Q: An arginine on one of the target's helices is approached by both helices of the binder. The target is a BLUF domain-containing protein from Leeuwenhoekiella sp., and the binder is a 66-residue minibinder.

Target sequence: MEVLHTICYISKANPSLSEDEIQLLFEQVNQCNQVLGITGFLTYSFGRFFQVLEGNPKHILPLFENKIKEDQRHTEIFEVYNRSTPHQVFLKYNSKFKVVTQKEELQNIEKYLLAHRAAENSEKISRLLKPFLFFD

Starting binder: NKKKKKKKLKKINEKFMDMKIKAFKELQKQGFSEEGAEKYDKALEKLRKERKKAQKEVEEEYEKLQ

The predicted pose of the binder on its target:
């Protein structure tokens, strides 16, 4: 049985990033993670990135340690969850990694996570998602 | 001064985002207990109301300049 891995983190975006540079970051992350078979999502609001990475530890661990943690486009990386997991929670929700910037898409993710609360990381992810949802 | 208004609103939203993240870190420090989760939900609702008030004050300030 193949062992999987999940990393969930938040970070502070480099304040010098333009909107165009953030869009380029989104495209790069989306393409890289999809090629590696990583599921999950990346979202951004008001200076903060929030990302969930699920998949093969042979891809996820070097990506996080050698690229994500060294990326100068963000700082203050706070690891919410970083451990082996038995399956990819987001595989049934989205067959590919996805960048999510729309409120409605984030609400759909929250709804999905509440329906799958049995997975330990689902509750932590849903609680952290709330700051990114409330802009009213 | 539409650009200055947008910049002020952006800074308000970034400040409140930081405060919401700090509240989440406290919940995690408490082990995601049910009591901690209720306190977190109440803190987010309070911050939402405070942010709306701060946003309204900025919008009223720039409305007077029109």
């Amino acid at each position: 049985m193949e062992v999987l891995h999940t990393i969930c983190y938040i970070s502070k975006a480099n304040p010098s990033l333009s909107e165009d540079e953030i869009q380029l970051l989104f495209e790069q992350v989306n393409q890289c993670n999809q090629v590696l078979g990583i599921t999950g999502f990346l979202t951004y609001s008001f200076g903060r990135f929030f990302q969930v990475l699920e998949g093969n530890p042979k891809h996820i661990l070097p990506l996080f340690e050698n690229k994500i943690k060294e990326d100068q486009r963000h700082t203050e990386i706070f690891e919410v969850y970083n451990r082996s997991t038995p399956h990819q929670v987001f595989l049934k929700y989205n067959s590919k990694f996805k960048v999510v910037t729309q409120k409605e898409e984030l609400q759909n993710i929250e709804k999905y996570l509440l329906a799958h609360r049995a997975a330990e990381n689902s509750e932590k992810i849903s609680r952290l998602l709330k700051p990114f949802l409330f802009f009213d | 001064n539409k650009k200055k208004k947008k910049k002020k609103l952006k800074k308000i939203n970034e400040k409140f985002m930081d405060m919401k993240i700090k509240a989440f870190k406290e919940l995690q420090k408490q082990g995601f207990s049910e009591e901690g989760a209720e306190k977190y939900d109440k803190a987010l609702e309070k911050l939402r109301k405070e942010r709306k008030k701060a946003q309204k004050e900025v919008e009223e300030e720039y409305e007077k300049l029109q």

How do they fit together?

A: All structures and outcomes here are computed rather than measured, so each statement about binding is a prediction from a modelled interface. That arginine is the target's Arg127, which forms a salt bridge with binder Asp41 and lies against Tyr40 in the binder's second helix. The binder's first helix runs from the target's Phe46, past Arg48 and Pro131, to Phe78 and Val80. The starting binder is the current lead until a design beats it.

Q: How does F24Q, in the binder's first helix, affect recognition of the target?

A: Predicted recognition suffers. Binder Phe24 rests against the target's Val80, Arg127 and Leu128. Glutamine shifts toward Ile10 and Pro131 and hydrogen bonds to the Leu128 backbone, while binder Lys20 loses its bond to the target's Phe134 backbone. A polar amide may be costly in such greasy surroundings.

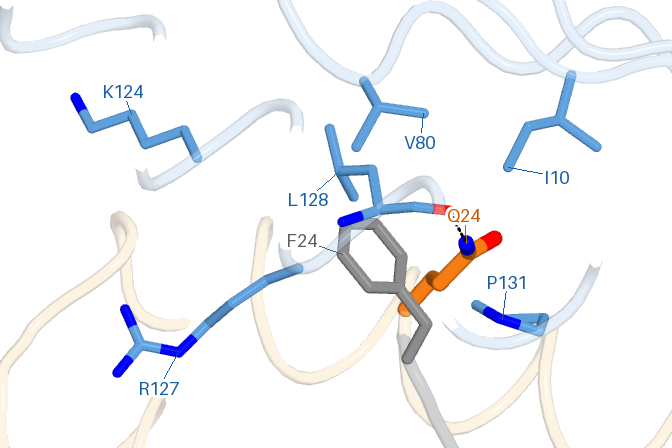
F24Q near target Val80, Arg127, Leu128 and Pro131, with the old side chain gray, the new one orange and the target's residues blue. In every panel, a dashed line is a polar contact in that particular model; the text follows the consensus of the predictions, so the two can differ.

Q: Sort K25M with A37W, one in each helix, into a bin: stronger binder, weaker binder, or no change.

A: Weaker binder, by prediction. Binder Met25 touches the target's Phe78 as lysine does. Ala37 only grazes the target's Arg127, whereas tryptophan covers it and Lys124, and binder Phe24 and Tyr40 lose their packing against that arginine. Crowding is plausible, though neither substitution is isolated.

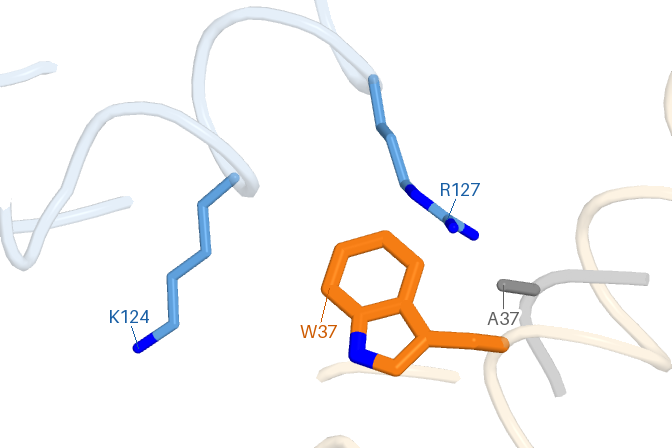
A37W beside target Lys124 and Arg127.

Q: Does the L27A variant gain or lose affinity?

A: Neither; predicted affinity is about the same. Leu27, in the binder's first helix, leans on the target's Arg127, while alanine makes no lasting contact. Binder Phe32 moves onto that arginine and Asp41 switches to the target's Lys130, which may compensate. The current lead keeps its leucine.

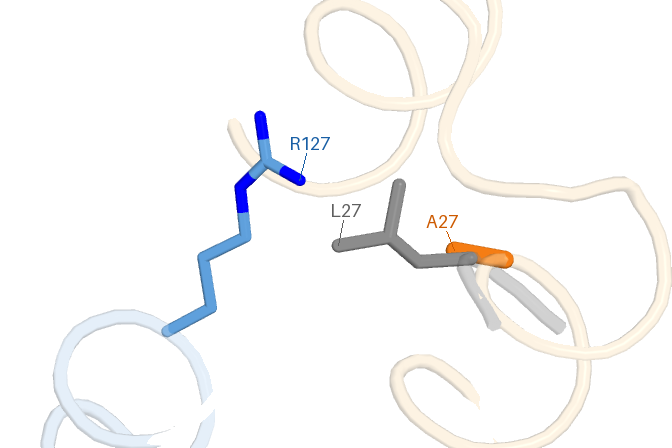
L27A next to target Arg127.

Q: What would you expect from M17K together with R48N, in the binder's second helix?

A: Expect much weaker binding; the variant cannot be placed on the target with any confidence. Binder Met17 nestles among the target's Ser45, Arg48, Pro131 and Phe132, whereas the binder's own Arg48 just brushes the target's Asp136. Burying a positive charge beside a target arginine is the likelier problem, but the substitutions come as a pair.

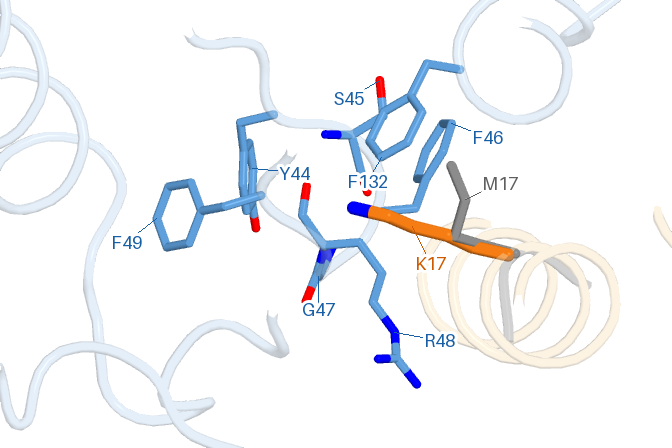
M17K laid onto the earlier design's pose, near target Ser45, Arg48 and Phe132.

Q: Does I21L, in the first helix, leave binding unchanged?

A: Yes, predicted binding is essentially unchanged. Both side chains meet the target's Ile10, Arg48 and Pro131, as suits hydrophobic residues of equal size. Binder Gln28 adds a hydrogen bond to the target's Val80 backbone without evident benefit. Isoleucine stays.

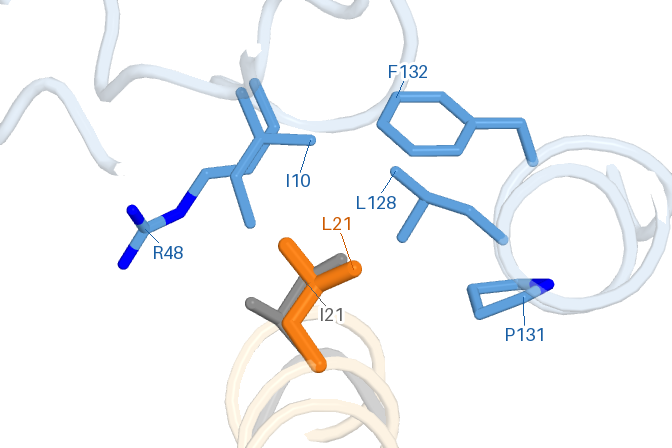
I21L among target Ile10, Arg48 and Pro131.

Q: What does E14Y, earlier in that helix, do to recognition?

A: Predicted recognition improves. Binder Glu14 lies against the target's Phe46. Tyrosine keeps that loop contact, extends to Gly47 and hydrogen bonds to the target's Tyr44. The gain could come from the ring or from removing a carboxylate beside a nonpolar surface. This design becomes the current lead.

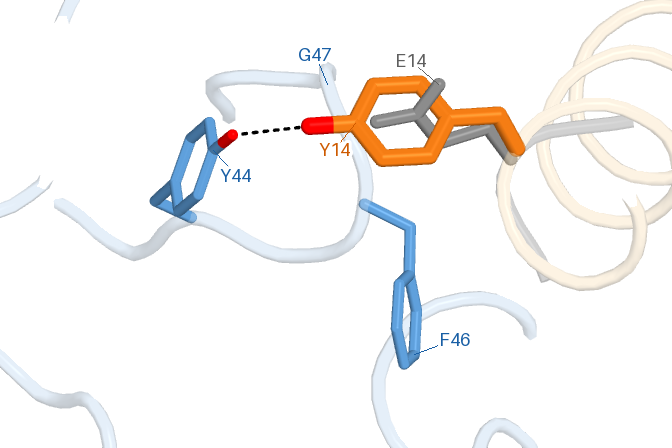
E14Y with target Tyr44, Phe46 and Gly47.

Q: Which bin takes K20F with Q28M, both in the first helix: stronger, weaker, or no change?

A: Stronger binder, as modelled. Binder Lys20 hydrogen bonds to the target's backbone at Pro131 and Phe134; phenylalanine instead lies against Pro131, Phe134 and Phe135. Met28 gives up glutamine's bond to the target's Val80 backbone, keeps touching Phe78 and Val80, and reaches Lys124. Both trade hydrogen bonds for nonpolar contact, which seems to suit these patches, though the credit cannot be divided. Both join the current lead.

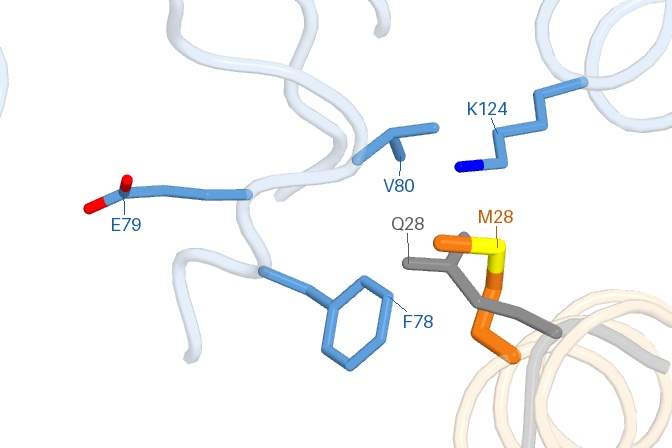
Q28M beside target Phe78, Val80 and Lys124.

Q: Is affinity gained or lost with N13I, Y14T, I21W and R48V together?

A: Predicted affinity falls sharply. Binder Ile13 loses asparagine's contact with the target's Phe135, and Thr14 scarcely reaches the Phe46 loop. Trp21 extends to the target's Leu128, while binder Met17 loses the target's Ser45 and Arg48. Binder Val48 still touches the target's Phe134. Tryptophan may push the helix out of place, but any of these substitutions could contribute.

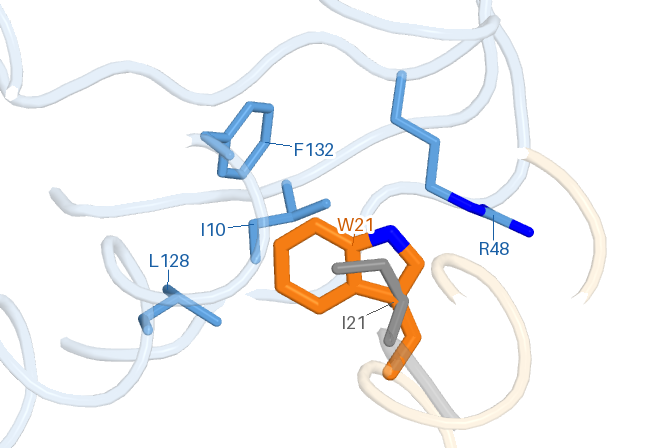
I21W among target Ile10, Arg48 and Leu128.

Q: What should I expect from M17F with I21Y, a helical turn apart?

A: Expect far weaker binding. Binder Phe17 loses methionine's contact with the target's Ser45 but adds Ile10 and Phe46, and Tyr21 meets the target's Ile10 and Arg48 as isoleucine does. Those contacts don't explain the drop. Perhaps neighbouring rigid rings fit poorly where slimmer chains sit comfortably.

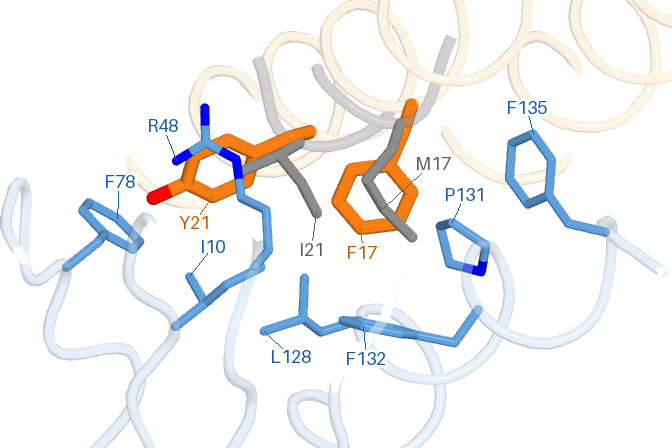
M17F and I21Y near target Ile10, Arg48, Pro131 and Phe132.

Q: Is binding unchanged by F20Y, I21L, F32K and Y40F together?

A: No, predicted binding goes down a long way. Binder Tyr20 leaves the target's Phe134 and Phe135 and bonds to the Arg127 backbone, a bond that binder position 40 loses along with its hydroxyl. In the binder's loop, Lys32 replaces a ring lying on the target's Glu123, Lys124 and Arg127; it pairs with Glu120 but sits near the like charge of Lys124. Leu21 keeps its contacts and was neutral alone earlier, so the others are more suspect.

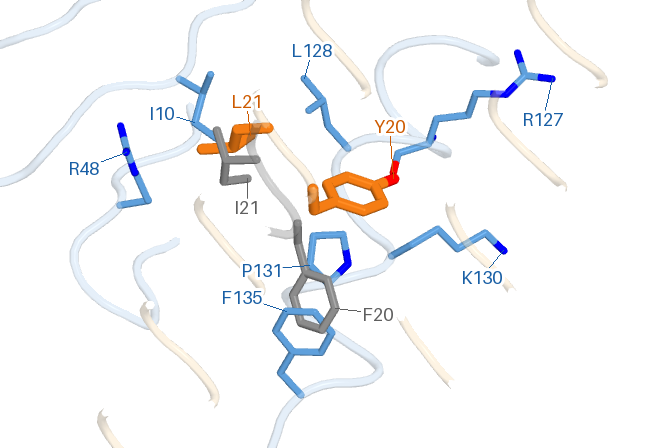
F20Y and I21L near target Ile10, Arg48, Arg127, Leu128 and Pro131.

Q: How does recognition respond to F24W with D41E?

A: It suffers in the prediction. Binder Glu41 preserves the salt bridge to the target's Arg127. Trp24 leaves that arginine and reaches Phe78, while binder Met28 loses the target's Val80 and Lys124, and Met17 loses Pro131. The larger ring may displace its neighbours, although the longer acid cannot be cleared.

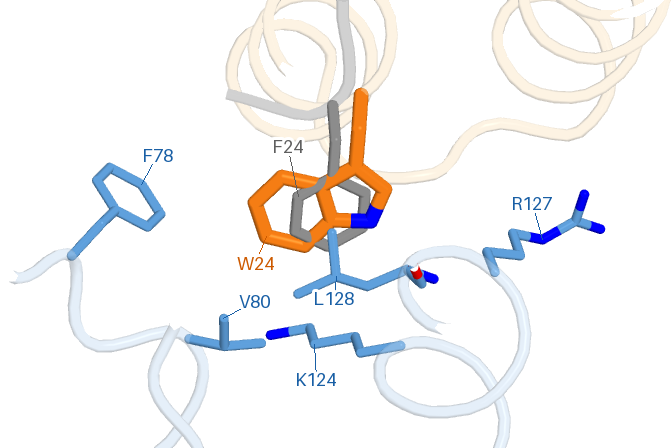
F24W among target Phe78, Val80, Arg127 and Leu128.

Q: Stronger, weaker, or no change for Y40F with L44P, both in the second helix?

A: Weaker, according to the prediction. Binder Phe40 cannot make tyrosine's hydrogen bond to the target's Arg127 backbone. Binder Leu44 covers the target's Lys130, Pro131 and Phe134, but proline only skims Phe134, and it also tends to disrupt helices. Either substitution could be responsible.

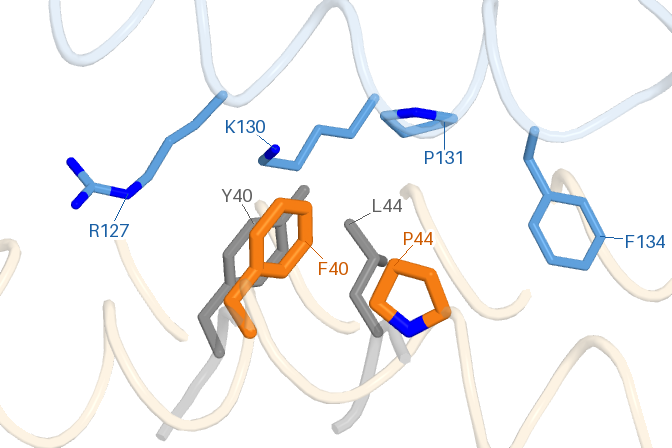
Y40F and L44P facing target Arg127, Lys130, Pro131 and Phe134.

Q: Does F24A gain or lose affinity?

A: Neither; computed affinity holds about level. Binder Ala24 keeps the target's Leu128 but loses the ring's contacts with Val80 and Arg127, so the contacts don't account for the result. The ring seems dispensable here, suggesting that glutamine's earlier cost came from its polar group rather than from lost bulk. Phe24 stays in the current lead.

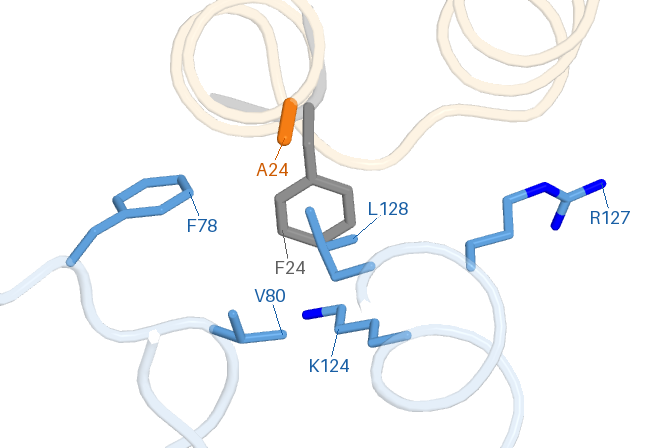
F24A near target Val80, Arg127 and Leu128.

Q: What would you expect from Y40W?

A: Expect weaker binding. Binder Trp40 retains the hydrogen bond to the target's Arg127 backbone and adds contact with Pro131, but binder Phe24 loses touch with Arg127. The bond alone is evidently not enough; tyrosine's size and shape may matter too.

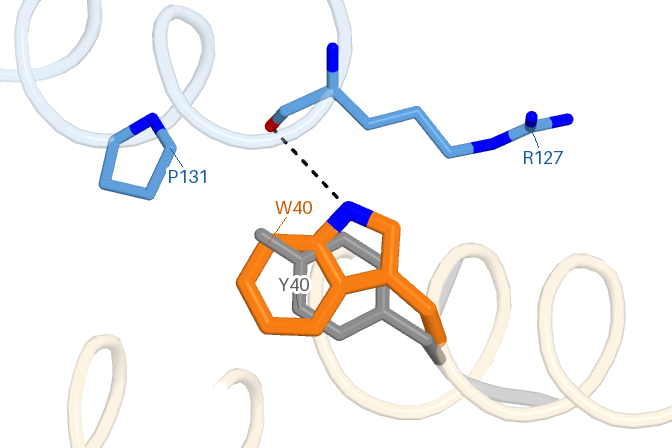
Y40W against target Arg127 and Pro131.

Q: Does Y14W with F32H leave binding unchanged?

A: Yes, predicted binding is roughly unchanged. Binder Trp14 covers the target's Phe46 and Gly47 like tyrosine and also reaches Pro15. Binder His32 keeps phenylalanine's contacts with the target's Glu123, Lys124 and Arg127, adding a hydrogen bond to the arginine. Both positions appear to accept other rings, though neither substitution is kept.

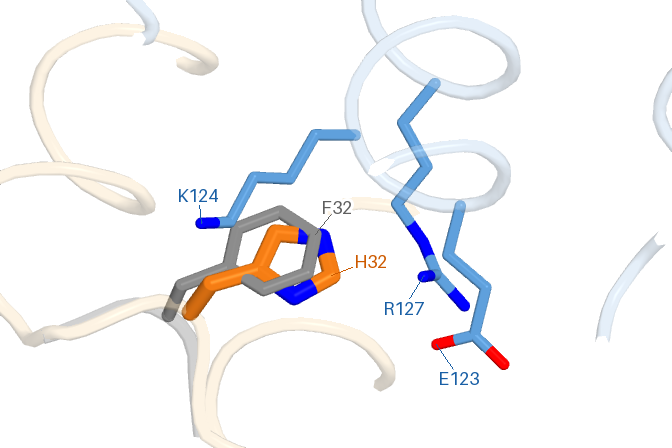
F32H beside target Glu123, Lys124 and Arg127.

Q: What is the effect on recognition of I21V, K25I, L44I and R48N together?

A: Recognition is predicted to improve, and all four enter the current lead. The partners barely change: binder Val21 meets the target's Ile10 and Arg48, Ile25 meets Phe78, Ile44 meets Lys130, Pro131 and Phe134, and Asn48 meets Phe134. Replacing binder Lys25 removes a positive charge near the target's Arg48, and binder Lys10 gains a salt bridge with the target's Glu19. Either could help, but no substitution is isolated. The tolerance of R48N here also points to M17K as the cause of that earlier pair's collapse.

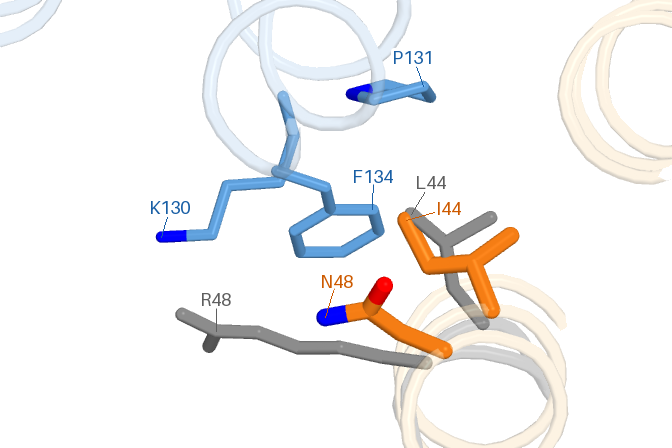
L44I and R48N near target Lys130, Pro131 and Phe134.

Q: Where does Y14F with I25V belong: stronger, weaker, or no change?

A: No change is predicted. Binder Phe14 loses the hydrogen bond to the target's Tyr44 but still covers Phe46 and Gly47, and Val25 touches the target's Phe78 as isoleucine does. The hydroxyl seems to add little. The current lead stands.

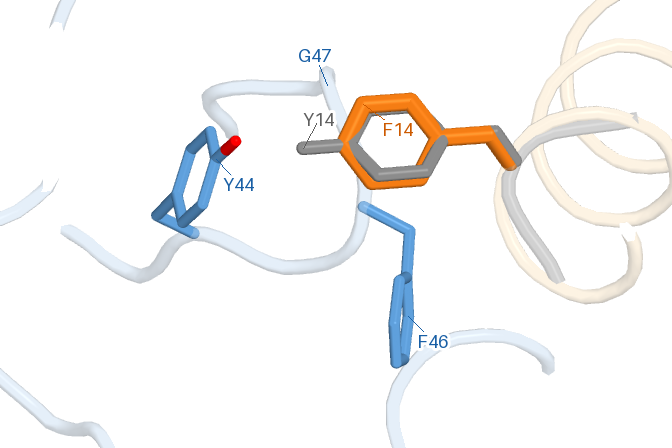
Y14F with target Tyr44, Phe46 and Gly47.

Q: Is affinity gained or lost with Y14K?

A: Neither; predicted affinity is much the same, and tyrosine stays. Binder Lys14 keeps only the target's Phe46, letting go of Tyr44 and Gly47, and binder Lys10 loses its salt bridge to the target's Glu19. Since lysine serves about as well as a ring, the earlier gain from E14Y may owe more to removing glutamate than to adding tyrosine.

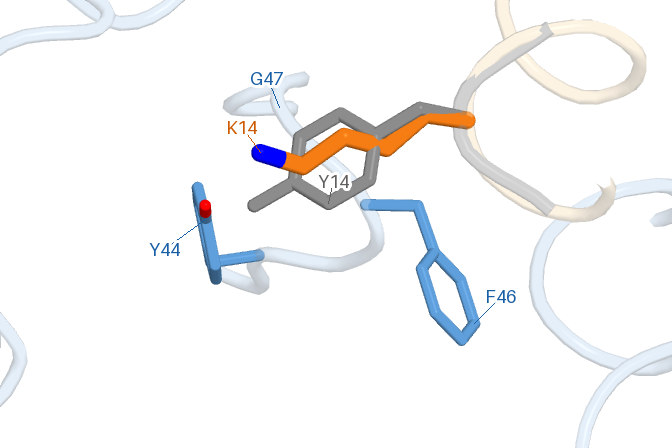
Y14K with target Tyr44, Phe46 and Gly47.

Q: Which design is best overall?

A: The current lead, carrying E14Y, K20F, I21V, K25I, Q28M, L44I and R48N. It is predicted to bind far better than the starting binder, and its modelled interface is confident.

Final binder: NKKKKKKKLKKINYKFMDMFVKAFIELMKQGFSEEGAEKYDKAIEKLNKERKKAQKEVEEEYEKLQ

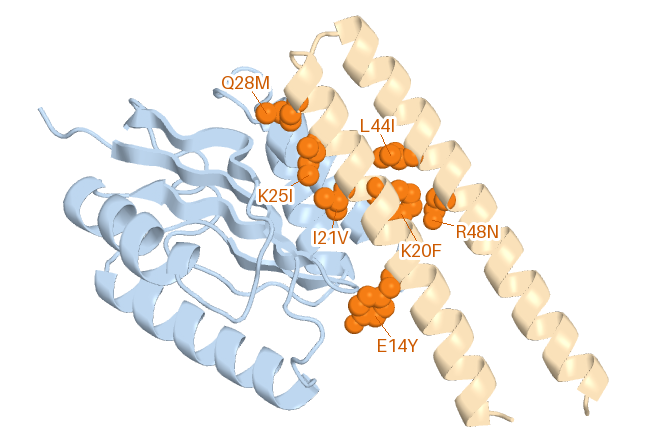
The whole final complex, with the target pale blue, the binder pale orange and the side chains that differ from the start as orange spheres.

Q: What does this target want from a binder?

A: The predictions favor a largely nonpolar face on the binder's first helix. At its centre are flexible Met17, among the target's Arg48, Pro131 and Phe132, and a modest aliphatic residue at 21, against Ile10; binder Asp18 pairs with the target's Arg48 alongside. Phe20 covers the target's Pro131, Phe134 and Phe135, while Ile25 and Met28 meet its Phe78. On the second helix, the predictions favor Tyr40 at the target's Arg127, with Asp41 beside it, and leucine or isoleucine at 44. Binder position 14 accepts rings or lysine, and alanine is tolerated at 24 or 27.

The predictions argue against glutamate at binder position 14, glutamine at 24 and tryptophan at 40. Less certainly, because these appear only in combinations, they disfavor lysine at 17 or 32, rings at 17 or 21, tyrosine at 20, tryptophan at 24 or 37, phenylalanine at 40 and proline at 44. Side chains that fit the available space fare better in these models than ones that merely touch more of the target.